User: The target is the DUF1508 domain-containing protein from Galbibacter orientalis: MPIFLSYLKLTIKFRTQKLTIYYMFKILLIKNKALVAFEFKTPNNQLLFTSNYYASKEQALAVIEAIKDNTHYKYERKTNVDGKFYFVINTNNGEIIGKSQVYSSEAGMENGINTMKKNIPSAAIKSIN

The starting minibinder is: QDIFDEFGINEDMSDEEQRRLIRQNFLALMKNGEGLSDDEFANAKDELERMDLDELKELAEEL

Co-folded model of the target and the binder:
């Protein structure tokens, strides 16, 4: 398929997808724009996951890209002192890159993990600020 | 709606940040659309990766 025709197909698919509800990574500037974090949100703007801090948008984008490639990251299930559930995403070295919202049930947390795994590859990315 | 507004792309961002953001969102849109084969997706990813910012912006504006 010619390169130009491939881009036209992408163009048509993009216009069709504009009306679809997307899961989204939102990149945020914080602390006087000195630090960056990202959030993963449902189409209804419900927060599922909040990252740790990074020095730049480029670093945050690289982490999002790595999560989208599903390389070297694992989901660890946790319980807080109140008996509520959450998960973290770790590197293979055990470095935590962020944590989920808190769930009142283990089933809710498992659904949150599954939702993230299923929807991260196709999630859009928006830079805020 | 303007695609750049949807991604939060503006001139205050470095060229590399803008390029990566545009590229990743085009890849996300391709994943949401009707399936390309794995080979077609890999080719599109390679093509997008070779584009500079002006080329990516031109492609986006043709939409």
């Amino acid at each position: 398929m010619p390169i130009f025709l491939s881009y036209l197909k992408l163009t048509i698919k993009f216009r069709t997808q504009k009306l679809t509800i997307y899961y989204m990574f939102k990149i945020l500037l914080i602390k006087n724009k000195a630090l960056v974090a990202f959030e993963f949100k449902t189409p209804n703007n419900q927060l599922l996951f909040t990252s740790n801090y990074y020095a730049s948008k480029e670093q945050a984008l690289a982490v999002i890209e790595a999560i989208k490639d599903n390389t070297h990251y694992k989901y660890e299930r946790k319980t807080n002192v109140d008996g509520k559930f959450y998960f973290v995403i770790n590197t293979n070295n055990g470095e935590i890159i962020g944590k989920s919202q808190v769930y009142s049930s283990e089933a809710g947390m498992e659904n949150g993990i599954n939702t993230m795994k299923k929807n991260i590859p196709s999630a859009a990315i928006k830079s805020i600020n | 709606q303007d695609i750049f507004d949807e991604f939060g792309i503006n001139e205050d961002m470095s060229d590399e940040e803008q390029r990566r953001l545009i590229r990743q969102n085009f890849l996300a849109l391709m994943k949401n659309g009707e399936g390309l084969s794995d080979d077609e997706f890999a080719n599109a990813k390679d093509e997008l990766e070779r584009m500079d910012l002006d080329e990516l912006k031109e492609l986006a504006e043709e939409l």

Expert: All structures and binding outcomes here are computed predictions, not measurements.

User: What does editing the binder's Lys45 to Ile do?

Expert: Predicted binding is sharply reduced, with no reliable pose. Lys45, in helix 3, only grazes the target's Asp69. Losing a positive charge near that acid may matter, but so faint a contact hardly explains the drop.

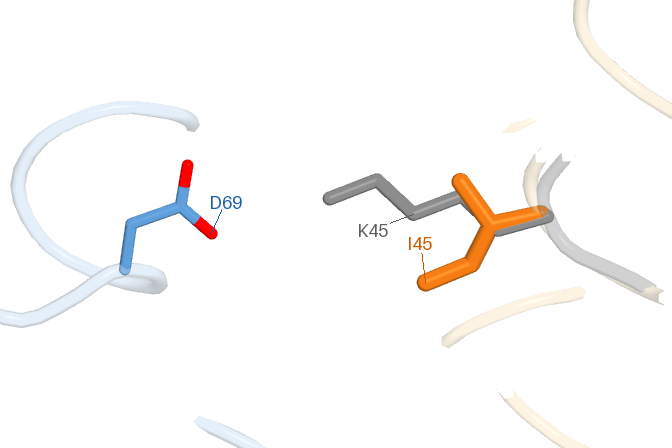
Lys45 to Ile overlaid on the earlier pose, with the old side chain gray, the new one orange and the target's Asp69 blue. The close-ups each come from a single predicted structure, whose polar contacts are dashed; some don't hold up in repeat predictions, and the text doesn't count them.

User: And Leu48 to Thr?

Expert: Predicted binding is improved, making this mutant the baseline. In helix 3, Leu48 brushes the target's Tyr7, while the smaller Thr brushes Leu5. The binder shifts, bringing its Met30 against target Ile12 and its Leu36 against target Leu8. That repositioning may matter more than the threonine's own contact.

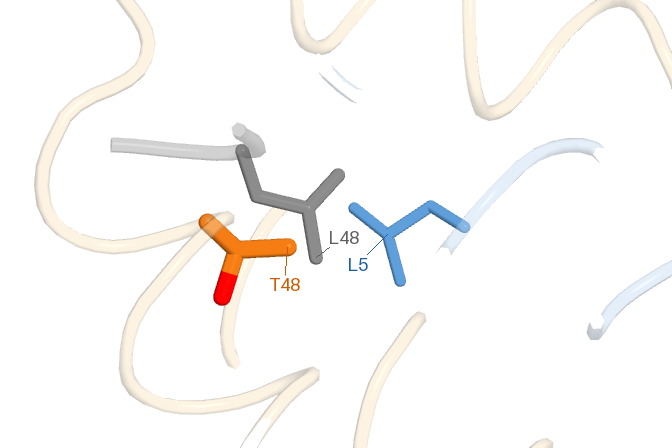
Leu48 to Thr, with the target's Leu5.

User: What about Glu6 to Asn, Glu47 to Asp and Leu59 to Gly together?

Expert: They reduce predicted binding. In helix 1, Glu6 packs against the target's Lys18 and Leu19 and hydrogen bonds with Leu19 and Lys126; Asn keeps only the Leu19 packing. Asp47 gives up packing against target Phe4 and Leu5, and Gly59 against Leu5 and Lys9. Every side chain shrinks and the pose moves, so no single edit can be blamed.

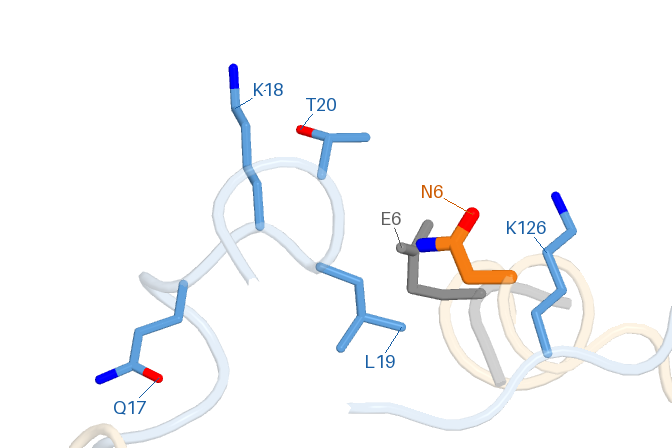
Glu6 to Asn, with target residues including Lys18, Leu19 and Lys126.

User: How does Ala28 to Asn fare?

Expert: Predicted binding is greatly reduced, and no dependable pose emerges. Ala28, in helix 2, lightly touches the target's Ser122, Ala123 and Ala124, where a larger side chain may not fit.

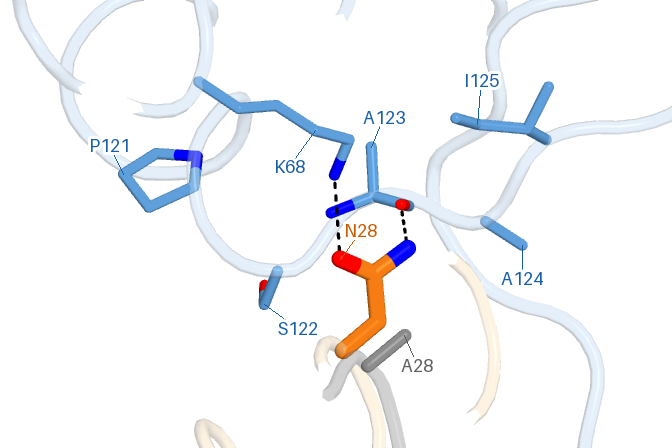
Ala28 to Asn, with the target's Pro121 through Ile125.

User: And Glu6 to Asp?

Expert: Predicted binding is reduced. Asp still touches the target's Leu19 but loses the Lys18 packing and the hydrogen bonds. The charge is the same, so the shorter reach is a likely cause.

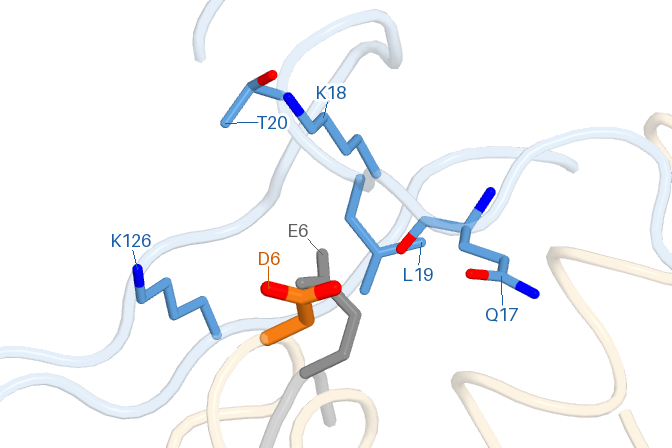
Glu6 to Asp, with target residues including Lys18, Leu19 and Lys126.

User: What happens with Asn25 to Lys, Asn43 to Gln and Leu59 to Ile?

Expert: This mutant shows much reduced predicted binding and no trustworthy pose. In the baseline, Asn25 in helix 2 packs against the target's Leu19 and Ile125 and hydrogen bonds to the Ile125 backbone. Asn43 rests on target Phe4, and Leu59 on Leu5 and Lys9. Disturbing any of these could contribute.

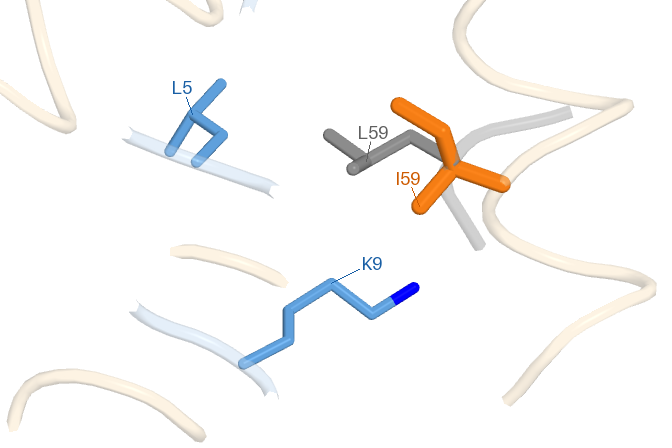
Leu59 to Ile overlaid on the earlier pose, with the target's Leu5 and Lys9.

User: And Leu36 to Asn, Lys45 to Tyr and Leu63 to His?

Expert: Predicted binding is essentially unchanged, so the baseline stays. As the pose shifts, Asn36 trades packing on the target's Leu8 and Ile12 for a hydrogen bond to Lys9. Tyr45 replaces the baseline's salt bridge to target Asp69 with a hydrogen bond and packing, while His63 loses hold of target Phe14 and Gln17. Gains and losses may cancel, but position 45 apparently need not be charged.

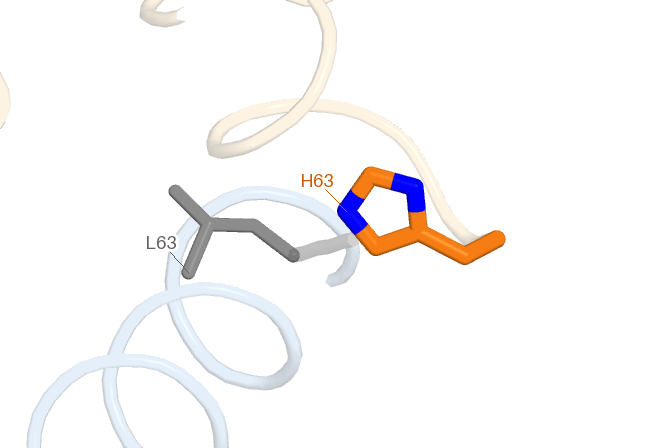
Leu63 to His, with the old binder overlaid on the new pose and no target residue near enough to draw.

User: What about Ser14 to Gly, Leu21 to Tyr and Asn25 to Ser?

Expert: Predicted binding is heavily reduced, leaving the pose uncertain. Ser14, in a loop, only skims the target's Glu58, but Leu21 in helix 2 nestles against target Leu61 and Ile125. Tyr could crowd that hydrophobic spot, and Ser25 may not reach the Ile125 backbone; their effects cannot be separated.

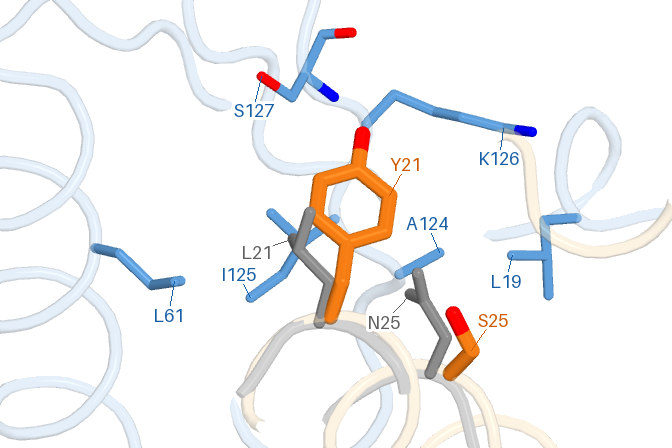
Leu21 to Tyr and Asn25 to Ser overlaid on the earlier pose, with target residues including Leu61 and Ile125.

User: How does Ala28 to Tyr do?

Expert: Predicted binding is again greatly reduced, without a credible pose. Polar Asn and aromatic Tyr share this outcome, suggesting that space is tight against the target's Ser122 to Ala124.

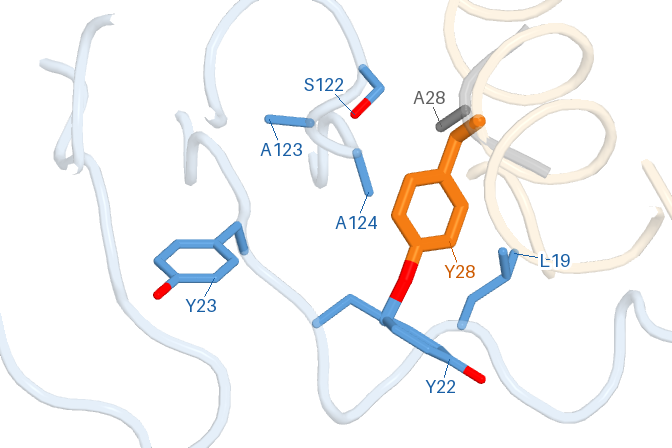
Ala28 to Tyr, with target residues including Tyr22, Ser122 and Ala124.

User: And Asn25 to Met?

Expert: That edit alone sharply reduces predicted binding, and no reliable pose remains. Met could supply hydrophobic packing, but cannot replace the amide's hydrogen bond to the backbone of target Ile125.

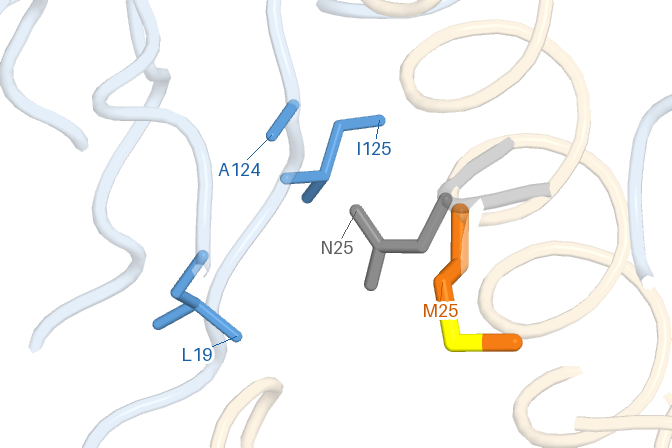
Asn25 to Met, with the target's Leu19, Ala124 and Ile125.

User: What about Asn25 to Val?

Expert: Predicted binding is far reduced here too, with the pose unresolved. Val is close to Asn in size but has no side-chain hydrogen bonding. All the replacements tried fit the inference that the target's Ile125 backbone needs a precisely placed polar partner.

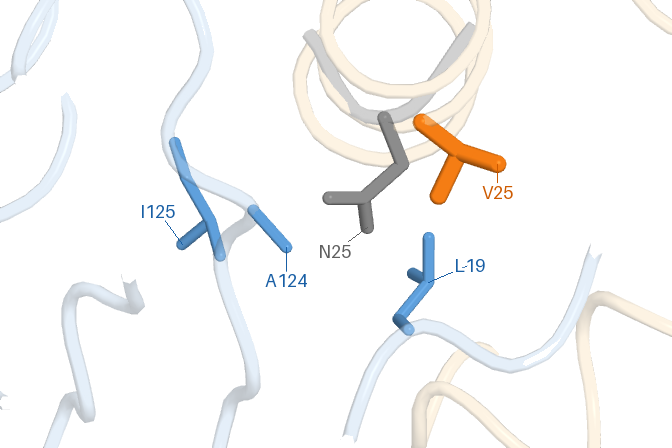
Asn25 to Val overlaid on the earlier pose, with the target's Leu19, Ala124 and Ile125.

User: And Lys31 to Asn?

Expert: It leaves predicted binding about the same and is not kept. Lys31, in helix 2, lies against the target's Pro121 and Ser122, while Asn reaches only Ser122. Neither length nor charge seems essential here.

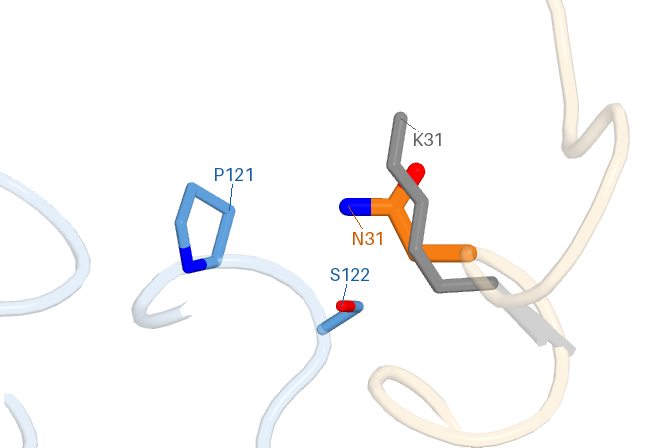
Lys31 to Asn, with the target's Pro121 and Ser122.

User: What does Glu6 to Phe do?

Expert: Predicted binding is improved, and this becomes the baseline. Phe gives up the hydrogen bonds but packs against the target's Leu19 and Met24. The pose shifts, with binder Phe7 meeting target Ala124 while binder Met30 and Leu36 leave target Leu8 and Ile12. A large nonpolar ring plausibly repays the lost bonds in a way that short Asn and Asp cannot.

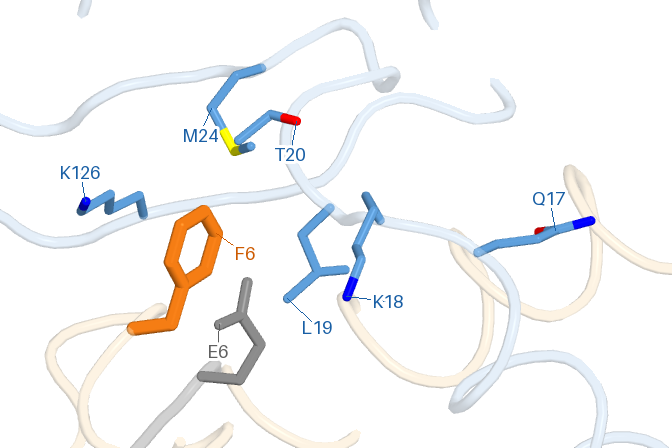
Glu6 to Phe, with target residues including Leu19 and Met24.

User: And Leu36 to Phe?

Expert: This mutant has improved predicted binding and takes over as the baseline. Leu36, in a loop, now has no stable contact with the target, whereas Phe packs against target Leu10 and Thr11. The larger ring probably spans the gap.

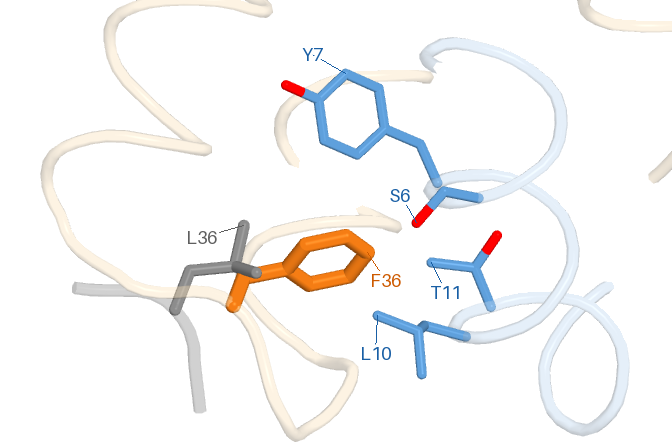
Leu36 to Phe, with target residues including Leu10 and Thr11.

User: What about Asp2 to Ser, Gln24 to Leu and Glu62 to Ala?

Expert: Together they improve predicted binding, and all join the baseline. Position 2 makes no lasting contact either way, and Ala62 drops a faint one with target Arg15. Leu24, in helix 2, packs against the target's Glu65 and Ile125 as Gln did, perhaps suiting nonpolar Ile125 better. Binder Arg23 also gains a salt bridge to Glu65, and binder Ala28 settles against target Ser122. No edit can be credited individually.

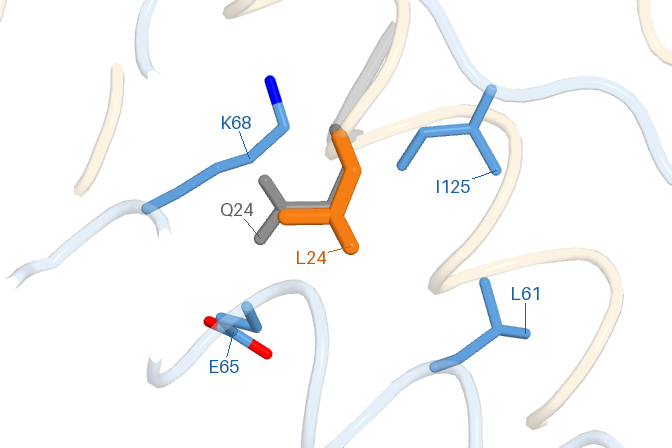
Gln24 to Leu, with target residues including Glu65 and Ile125.

User: And Glu17 to Gln?

Expert: Predicted binding is reduced. Glu17, in helix 2, packs against the target's Lys57 and Glu58 and hydrogen bonds to the Glu58 backbone. Gln retains only the Glu58 packing, and binder Leu21 loses target Leu61. The carboxylate may be the better hydrogen bond acceptor for the start of this target helix.

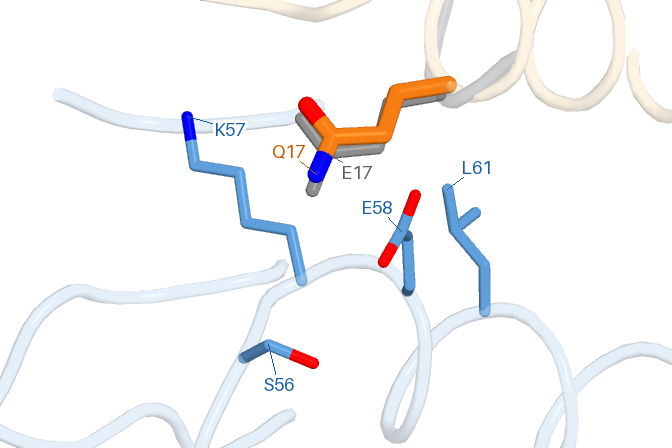
Glu17 to Gln, with target residues including Lys57, Glu58 and Leu61.

User: How does Asn32 to Arg fare?

Expert: Predicted binding is effectively unchanged, so Asn stays. Both side chains pack against the target's Tyr22 and Ser122 and hydrogen bond to the Ser122 backbone, which probably explains the tolerance.

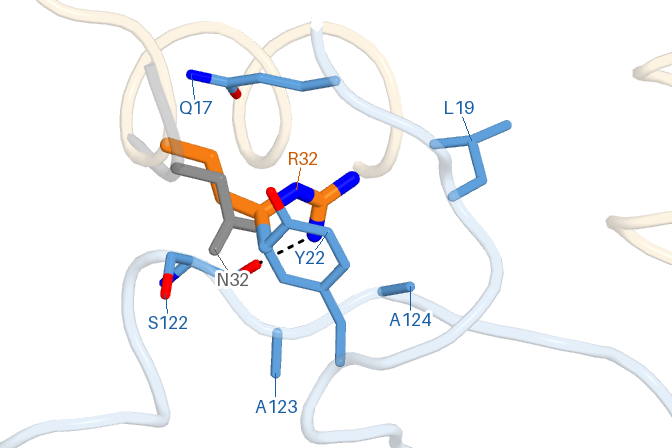
Asn32 to Arg, with target residues including Tyr22 and Ser122.

User: And Met30 to Ile, Gly33 to Trp and Glu47 to Gln?

Expert: The combination reduces predicted binding. None of the original residues holds a consistent contact in the baseline. Ile30 adds none, Gln47 grazes the target's Pro2, and Trp33 packs against target Thr11, Ile12 and Arg15. However, binder Asn32 loses its Tyr22 packing and Ser122 hydrogen bond, which may outweigh the gains. Which edit causes this is unclear.

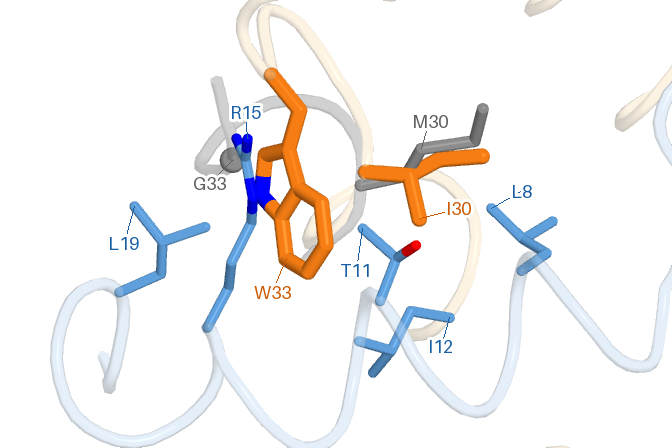
Gly33 to Trp and Met30 to Ile, with target residues including Thr11, Ile12 and Arg15.

User: Which design is best overall?

Expert: The best carries Asp2 to Ser, Glu6 to Phe, Gln24 to Leu, Leu36 to Phe, Leu48 to Thr and Glu62 to Ala. Its predicted binding is greatly improved over the start, and its interface is modelled with confidence.

Its sequence is: QSIFDFFGINEDMSDEEQRRLIRLNFLALMKNGEGFSDDEFANAKDETERMDLDELKELAEAL

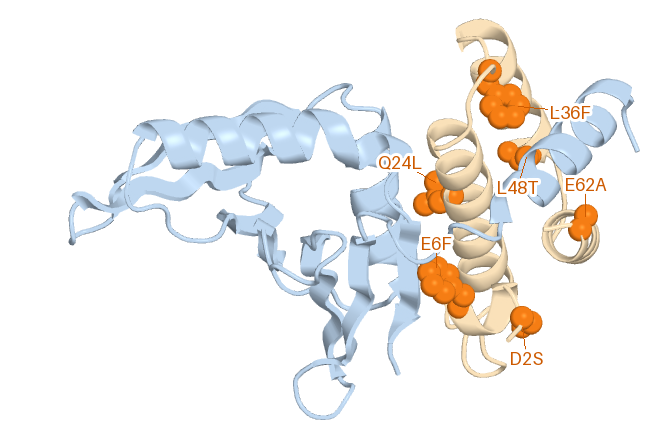
The final complex, with the target pale blue, the binder pale orange and side chains that differ from the start as orange spheres.

User: What does this target want from a binder?

Expert: The predictions favor an interface carried by the binder's helix 2. Asn25 hydrogen bonds to the backbone of target Ile125, with nonpolar Leu21 and Leu24 packed around that residue and a small Ala28 against target Ser122. Glu17 bonds to the target's Glu58 backbone, Arg20 and Arg23 pair with its Glu65, and Asn or Arg at position 32 bonds to its Ser122 backbone.

Beyond that helix, they favor an aromatic binder residue 6 against target Leu19 and Met24, and a lysine, or possibly tyrosine, at 45 facing target Asp69. Phe36 is also favored, though its contacts are not among those of the final interface.

The edits to avoid, by these predictions, are replacing Asn25, enlarging Ala28, neutralizing Glu17, and placing a short polar side chain at 6 or isoleucine at 45.